Target, a ricin B lectin domain-containing protein from Longimycelium tulufanense: MAAAFALLPTSGASAASPEPMVAKRYVQNVEYRQVMDVEAGRTTKGTPIYGWNLHFGQNQQFKLLSYPDGSTVFKGVQSNLCVDVKGGEQARMGAPLVLQDCDRDATQHWRQQAGLIPGSVVFRNEHFHNACLTQPARSSRLVIEDCSFGDQTQEWYVR

Starting binder, a 64-residue minibinder: MNPFGGFSSDEEREEYYDEQMLALMEELEALTEDSDLEDSPEAQAIIEEGRKFYKLYEASYKRP

The two are predicted to dock like this:
């Protein structure tokens, strides 16, 4: 199963860009079976990130880019921007996700951990304590919420 | 053709759509597990089929 497999490693690249060649992927929520989606296919900073019904548009395709420290970013294929927490470091738990310029800020960097459901992963935010990528309802904005192991709204297949 | 004609509710139509799209995603995933095939003709054909199916689905709601 290709879900949750490691991205290509980089050698000595902590000061350089993440390694290229990350296959385009759909990021599917286990609870709702919907996929990570950039609202209306917009390509501008601040655009909301949703869980939405699959339609194979480029706004539902992401590259999961690895950094040398093992963290991951979600880079939108259509926008070439990264999934980040609205408000950056000033955000609070429950904050929604938006497109932002790709950078080294920990708020757009995520640690993968195996989920309870076989083949699933949990994406833990590198900046906020115990904050996980969550789809809190069907067809909703994605948010950060307290990590709760086995909560399928916080478990994802990378497909 | 109109693959969405004959559903008795929007919920049934959406369920059919979702199941067909998930089946396409499963086909695509099977192609990519053995290699990086996202740019292959086979993977692109599946994606394009899904995009065409989506357009038909949207049309089924918006036609007068």
């Amino acid at each position: 199963m290709a879900a949750a497999f490691a991205l290509l490693p980089t050698s000595g690249a902590s000061a350089a860009s993440p390694e290229p060649m990350v296959a385009k992927r759909y990021v599917q929520n286990v609870e709702y079976r919907q996929v990570m989606d950039v609202e209306a296919g917009r390509t501008t900073k601040g655009t909301p990130i949703y869980g939405w019904n699959l339609h194979f548009g480029q706004n539902q395709q992401f590259k999961l880019l690895s950094y040398p420290d093992g963290s991951t970013v979600f880079k939108g294929v259509q926008s070439n921007l990264c999934v980040d927490v609205k408000g950056g470091e000033q955000a609070r738990m429950g904050a929604p996700l938006v497109l932002q310029d790709c950078d080294r800020d920990a708020t757009q960097h995520w640690r993968q951990q195996a989920g309870l459901i076989p083949g699933s992963v949990v994406f833990r935010n590198e900046h906020f304590h115990n904050a996980c990528l969550t789809q809190p309802a069907r067809s909703s904005r994605l948010v950060i919420e307290d990590c709760s192991f086995g909560d399928q709204t916080q478990e994802w297949y990378v497909r | 053709m109109n693959p969405f004609g004959g559903f008795s509710s929007d919920e049934e139509r959406e369920e059919y759509y979702d199941e067909q799209m998930l089946a396409l995603m499963e086909e695509l995933e099977a192609l990519t597990e053995d290699s990086d095939l996202e740019d292959s003709p086979e993977a692109q054909a599946i994606i394009e089929e899904g995009r065409k199916f989506y357009k038909l689905y949207e049309a089924s709601y918006k036609r007068p």

The binder lays two helices across a patch of target strands and loops. In the middle, binder Met21, Leu24, Met25 and Ile47 cover a largely hydrophobic surface formed by target Tyr26, Leu54 and Phe56. Around it, binder Glu14 and Asp18 form salt bridges with target Arg138, and binder Glu29 pairs with target Arg159. Binder Tyr17 and Arg51 hydrogen-bond to the target backbone at Leu54 and Phe56, respectively.

Every structure and binding outcome here comes from computation, not experiment. Mutations are always in the binder, and each variant is built on the running best, initially the starting design.

What happens when Glu33 to Asp is combined with Tyr54 to Lys?

Prediction: The variant ranks far worse and is set aside. Shortening binder residue 33, in the first helix, removes its contact with target Met1. In the second helix, the new lysine still lies against target His55 but offers no aromatic ring. Either change could be costly, and a new salt bridge from binder Glu19 to target Arg33 does not compensate.

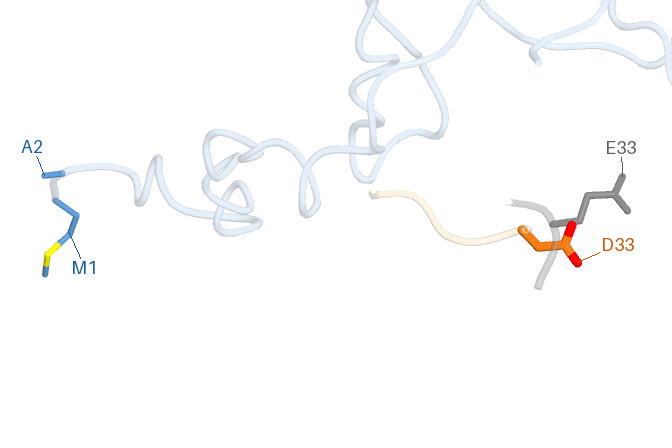
Glu33 to Asp near target Met1 and Ala2, with the old side chain gray, the new one orange and target residues blue. In every panel, a dashed line is a polar contact in that particular model; the text follows the consensus of the predictions, so the two can differ.

How does the first helix take Asp18 to Leu with Met25 to Glu?

Prediction: Predicted binding is far weaker, so the starting design stays. Binder Asp18 had paired with target Arg138, while Met25 had rested on target Tyr26, Leu54 and Arg159. The variant cannot be placed reliably, leaving its contacts unknown. Putting a charge against a hydrophobic surface is a plausible cause.

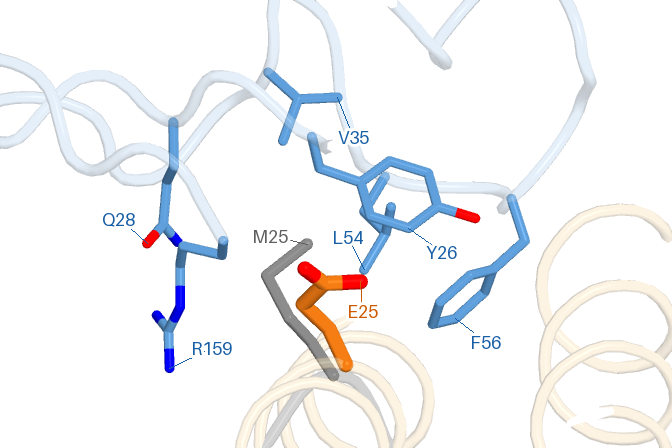
Met25 to Glu, laid onto the earlier pose, near target Tyr26, Leu54, Phe56 and Arg159.

What does Met25 to Leu do alone?

Prediction: This mutation is predicted to strengthen binding and is carried forward. Leucine keeps methionine's contacts with target Tyr26, Leu54 and Arg159 and also reaches Phe56. Its branched, nonpolar side chain probably fits this central patch more snugly.

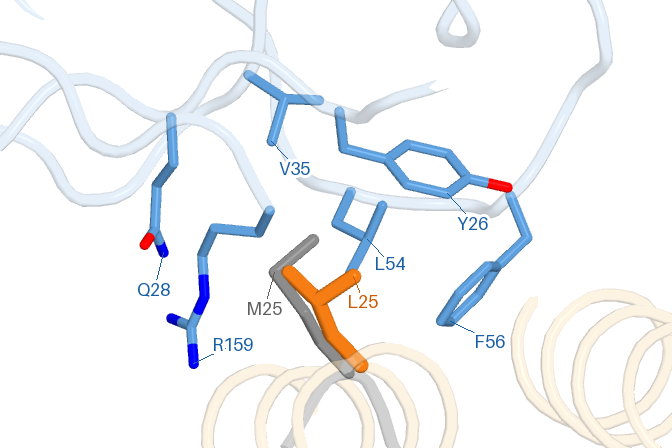
Met25 to Leu among target Tyr26, Leu54, Phe56 and Arg159.

Does Glu29 to Asp, in the first helix, make a difference?

Prediction: Predicted affinity is about the same, and Glu29 stays. Both acids lie against target Arg159 and form a salt bridge with it. The long, flexible arginine can apparently accommodate a partner that is one carbon shorter.

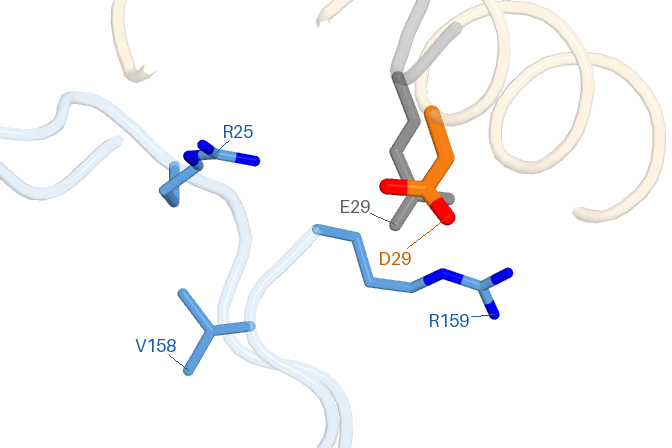
Glu29 to Asp beside target Arg25, Val158 and Arg159.

What follows from Glu14 to Leu and Arg51 to Tyr, one in each helix?

Prediction: The pair is disfavored by the calculation and dropped. Leucine cannot make Glu14's hydrogen bond to target Asn53. Tyrosine touches target Phe56 and Gly57 but gives up the arginine's bond to the Phe56 backbone. Binder Tyr17 also loses its bond to the target Leu54 backbone, so the cost may be spread over several polar contacts.

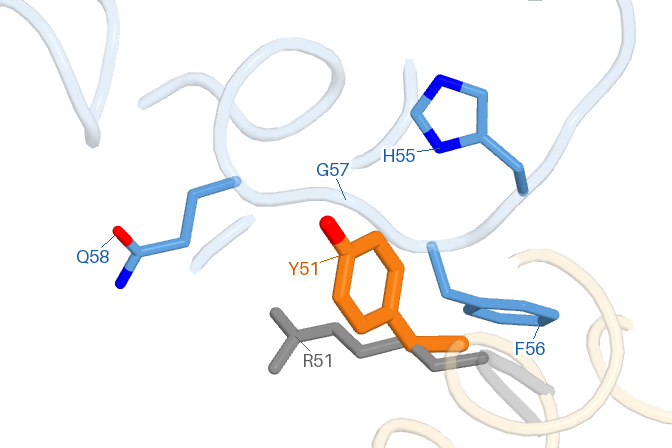
Arg51 to Tyr beside target His55, Phe56, Gly57 and Gln58.

How does Leu28 to Glu fare?

Prediction: Predicted binding is weaker, and Leu28 is retained. This first-helix leucine rests against target Tyr26, whereas glutamate finds no lasting partner. The aromatic ring seems better served by a nonpolar neighbor than by a carboxylate that prefers water.

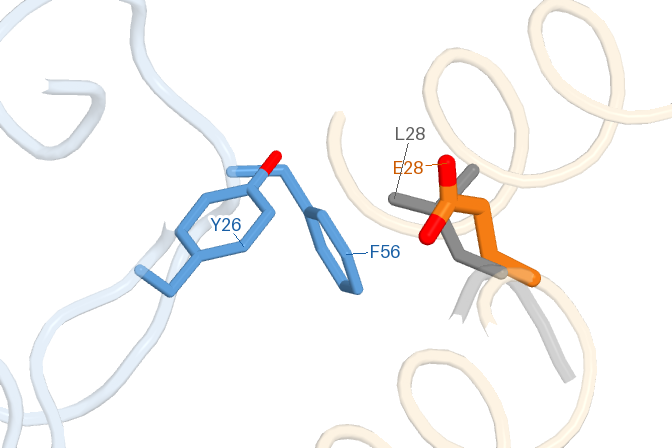
Leu28 to Glu near target Tyr26 and Phe56.

What comes of Asp18 to Ala, Leu22 to Phe and Arg51 to Lys together?

Prediction: The variant ranks about level with the running best, which stays. Binder Leu22 had touched target Arg33, and phenylalanine extends to Gln28, Val35, Leu54 and Arg159 as well. Binder residue 18 only grazes the target in either form, while lysine loses Arg51's bond to the target Phe56 backbone. The binder also shifts, with its Leu37 replacing its Leu28 against target Tyr26. Gains and losses may cancel.

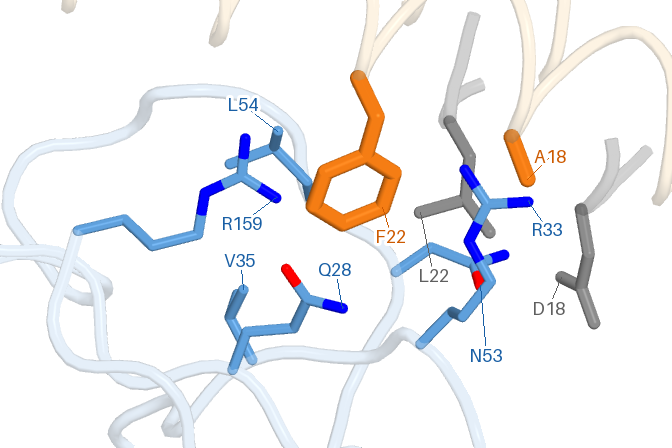
Leu22 to Phe and Asp18 to Ala near target Gln28, Arg33, Val35, Asn53, Leu54 and Arg159.

What is the effect of Tyr17 to Ile with Leu25 to Ser?

Prediction: Predicted affinity is far lower, and neither mutation is kept. No dependable bound arrangement emerges. Isoleucine lacks the hydroxyl that bonded to the target Leu54 backbone, and small, polar serine is unlikely to cover target Tyr26, Leu54 and Phe56 as leucine did. Both may contribute.

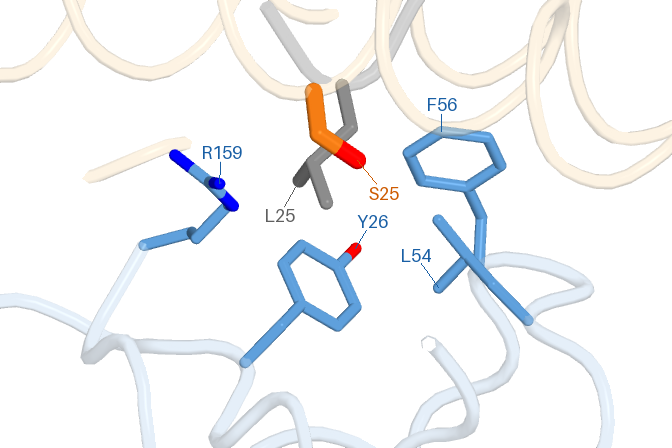
Leu25 to Ser with target Tyr26, Leu54, Phe56 and Arg159.

How do Glu38 to Trp and Ile47 to Arg change things?

Prediction: The calculation favors this variant, which becomes the running best. In the binder's connecting loop, residue 38 trades a salt bridge with target Arg25 for broad packing against target Lys24, Arg25, Tyr26 and Gln61, plus a hydrogen bond to Gln61. In the second helix, arginine preserves isoleucine's contact with target Phe56 and adds a hydrogen bond to Tyr26.

Elsewhere, binder Glu14 switches from target Asn53 to Arg138. Both new side chains combine a packing surface with a hydrogen-bond donor, which may suit the edge of the hydrophobic patch, but their effects cannot be separated.

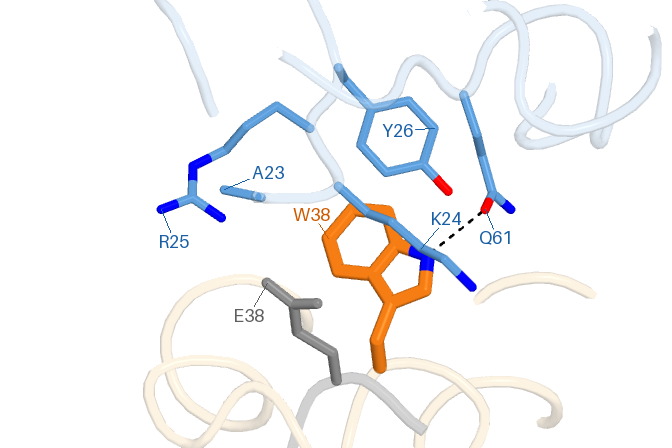
Glu38 to Trp beside target Lys24, Arg25, Tyr26 and Gln61.

Where do Glu14 to Met, Leu22 to Ile and Trp38 to Asp lead?

Prediction: This combination ranks worse and is left behind. Aspartate bonds to the target Lys24 backbone but gives up tryptophan's broad packing. Methionine still touches target Arg138 without the salt bridge, and binder residue 22 remains marginal. The lost ring and lost charge pair are the likelier causes.

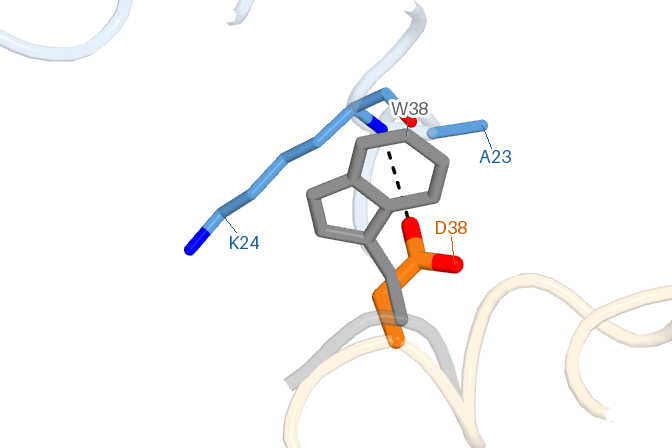
Trp38 to Asp near target Ala23 and Lys24, with the old binder laid onto the new pose.

What about Glu29 to Asp alongside Asp39 to Trp?

Prediction: Modelled binding is much weaker, so the running best holds. Binder residue 29 keeps its salt bridge with target Arg159. Loop residue 39 abandons its salt bridge with target Lys24 and instead lies against Gln58, Gln61 and Val77. Since Glu29 to Asp alone was neutral earlier, suspicion falls on Asp39 to Trp, whose extra packing may be a poor exchange for the charge pair.

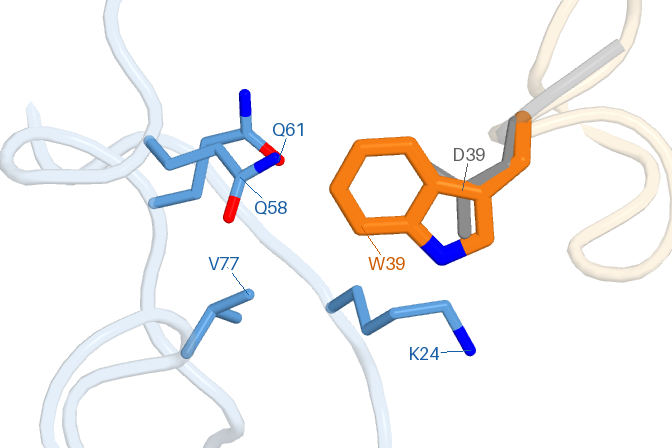
Asp39 to Trp among target Lys24, Gln58, Gln61 and Val77.

How does the binder respond to Tyr17 to Phe, Leu22 to Ala and Arg47 to Ala?

Prediction: Together they are predicted to weaken binding greatly, and none is adopted. Phenylalanine still touches target Asn53 but cannot bond to the Leu54 backbone. Binder Ala47 still touches target Phe56 but cannot bond to Tyr26, and residue 22 loses an already faint contact. Binder Trp38 also loses hold of target Arg25 and Gln61. The missing hydrogen bonds offer a reasonable explanation.

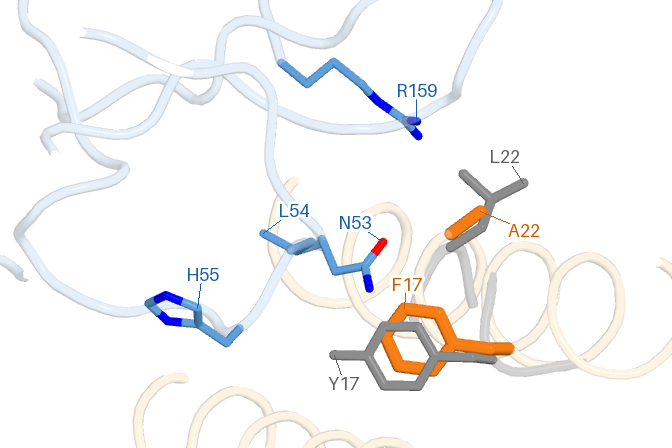
Tyr17 to Phe and Leu22 to Ala near target Asn53, Leu54, His55 and Arg159.

What results from Asp39 to Glu with Tyr54 to Phe?

Prediction: Computed affinity hardly moves, leaving the running best in place. Glutamate maintains the salt bridge with target Lys24. Phenylalanine stays against target His55 while losing tyrosine's hydrogen bond to Trp52. This suggests that the charge at binder position 39 and the ring at 54 matter more than exact length or the hydroxyl.

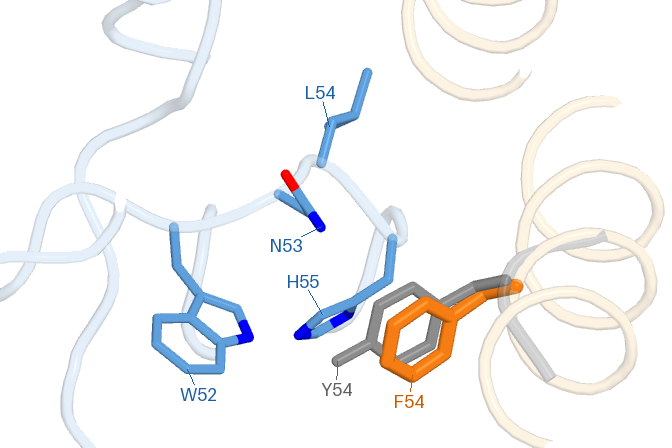
Tyr54 to Phe beside target Trp52, Asn53, Leu54 and His55.

Does Gly5 to Asp alter the ranking?

Prediction: The variant ranks about the same and is not taken forward. Position 5 sits in the binder's opening loop, where neither residue makes lasting contact with the target, so the added charge probably has little to act on.

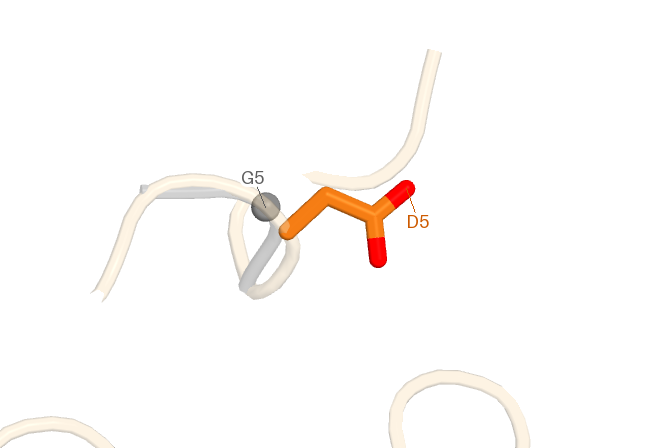
Gly5 to Asp, with no target residue close enough to be drawn.

What happens with Leu25 to Glu and Tyr54 to Lys?

Prediction: The pair is strongly disfavored by the calculation and discarded. Binder Leu25 had covered the hydrophobic center, and Tyr54 had engaged target Trp52 and His55. The variant's placement is too uncertain to assign new contacts. The same happened with the earlier glutamate and serine at binder position 25, which points to a need for a nonpolar residue there, although each came with another mutation.

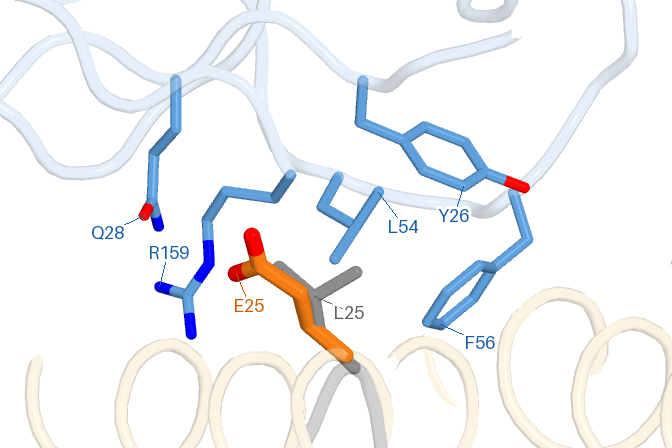
Leu25 to Glu, laid onto the earlier pose, near target Tyr26, Leu54, Phe56 and Arg159.

How does Arg51 to Lys perform by itself?

Prediction: Predicted binding is essentially unchanged, and Arg51 remains. Lysine only brushes target His55, Phe56 and Gly57 and loses the hydrogen bond to the Phe56 backbone. That bond therefore appears dispensable in this design.

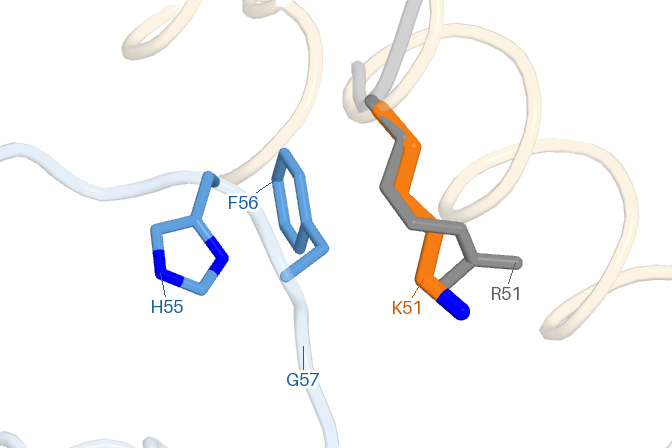
Arg51 to Lys beside target His55, Phe56 and Gly57.

What do Asp18 to Val and Tyr57 to Pro bring?

Prediction: The calculation finds little difference, so neither is kept. Valine gives up the salt bridge with target Arg138, and proline loses tyrosine's glancing contact with target Asn53. The binder shifts, bringing its Glu14 from target Arg138 to Asn53, its Leu22 onto target Arg33 and its Arg63 onto target Trp52. These contacts may offset the losses, and proline may be tolerated because it falls late in the second helix.

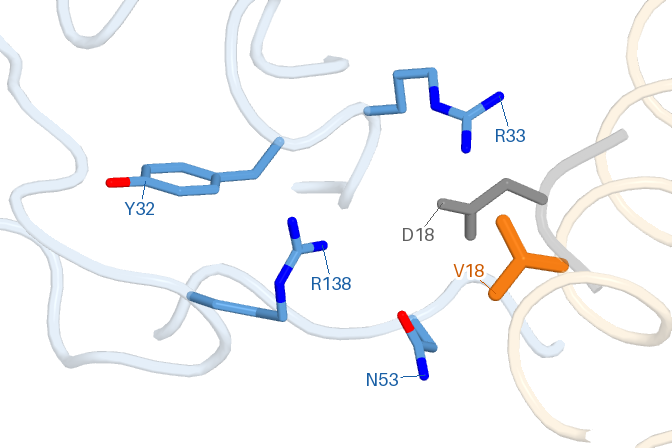
Asp18 to Val near target Tyr32, Arg33, Asn53 and Arg138.

What is the outcome of Tyr17 to Leu, Asp18 to Thr and Met21 to Asn?

Prediction: Predicted affinity is higher, and all three mutations enter the running best. Leucine stays against target Asn53 but loses tyrosine's bond to the Leu54 backbone. Binder Asn21 now supplies a bond to that backbone while keeping methionine's contacts with target Leu54 and Phe56. Threonine still touches target Arg33 but drops the salt bridge with Arg138.

Nearby, binder Glu14 gains a hydrogen bond to target Asn53, and binder Glu19 pairs with target Arg33. Handing the backbone bond to residue 21 may explain why Tyr17 is replaceable here, though no single mutation can be credited.

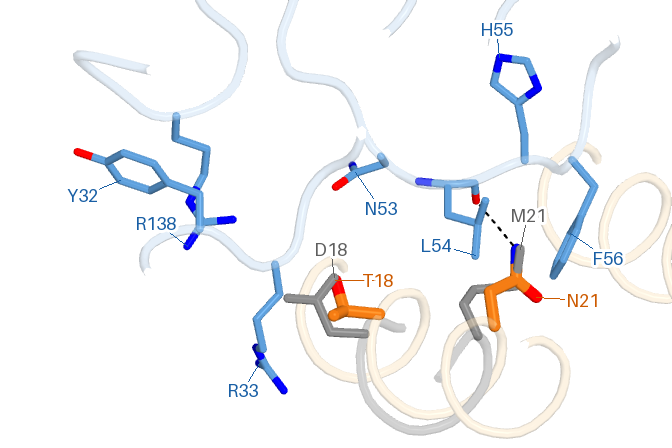
Met21 to Asn and Asp18 to Thr near target Arg33, Asn53, Leu54, Phe56 and Arg138.

This variant is the best overall, ranking far better than the start with a confidently predicted interface. It carries Tyr17 to Leu, Asp18 to Thr, Met21 to Asn, Met25 to Leu, Glu38 to Trp and Ile47 to Arg.

Final binder: MNPFGGFSSDEEREEYLTEQNLALLEELEALTEDSDLWDSPEAQAIREEGRKFYKLYEASYKRP

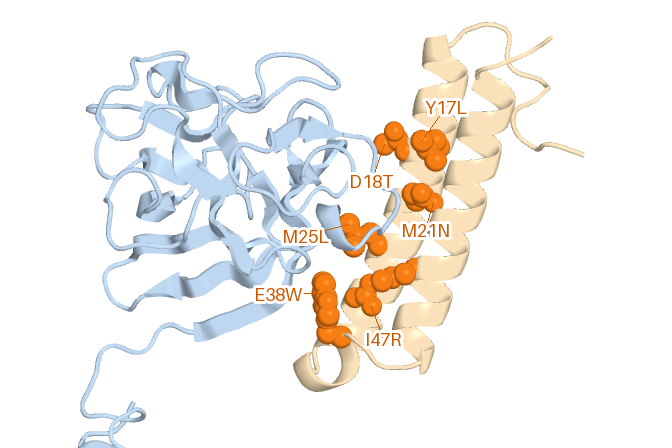
The whole final complex, with the target pale blue, the binder pale orange and side chains that differ from the start as orange spheres.

The predictions favor a binder that covers target Tyr26, Leu54 and Phe56 with nonpolar side chains, here leucines at binder positions 24, 25 and 28. Single mutations support leucine at 25 and 28. Around this center, they favor residues that both pack and hydrogen-bond: binder Trp38 reaching target Gln61, binder Arg47 reaching target Tyr26, and binder Asn21 reaching the target Leu54 backbone. These preferences are inferred from combined mutations.

At the rim, the favored design places acids at binder positions 14, 19, 29 and 39, facing target Arg138, Arg33, Arg159 and Lys24, respectively. Either acid appears to serve at 29 and 39. An aromatic ring at binder position 54 seems to suit target His55, while positions 5, 18 and 51 tolerate some change.

The predictions argue against charged or small polar residues at binder position 25, an acid at 28, trading the acid at 39 for bulk, and leaving the target Leu54 backbone without a hydrogen-bond partner. Added contact appears worthwhile only when its chemistry suits the surface it meets.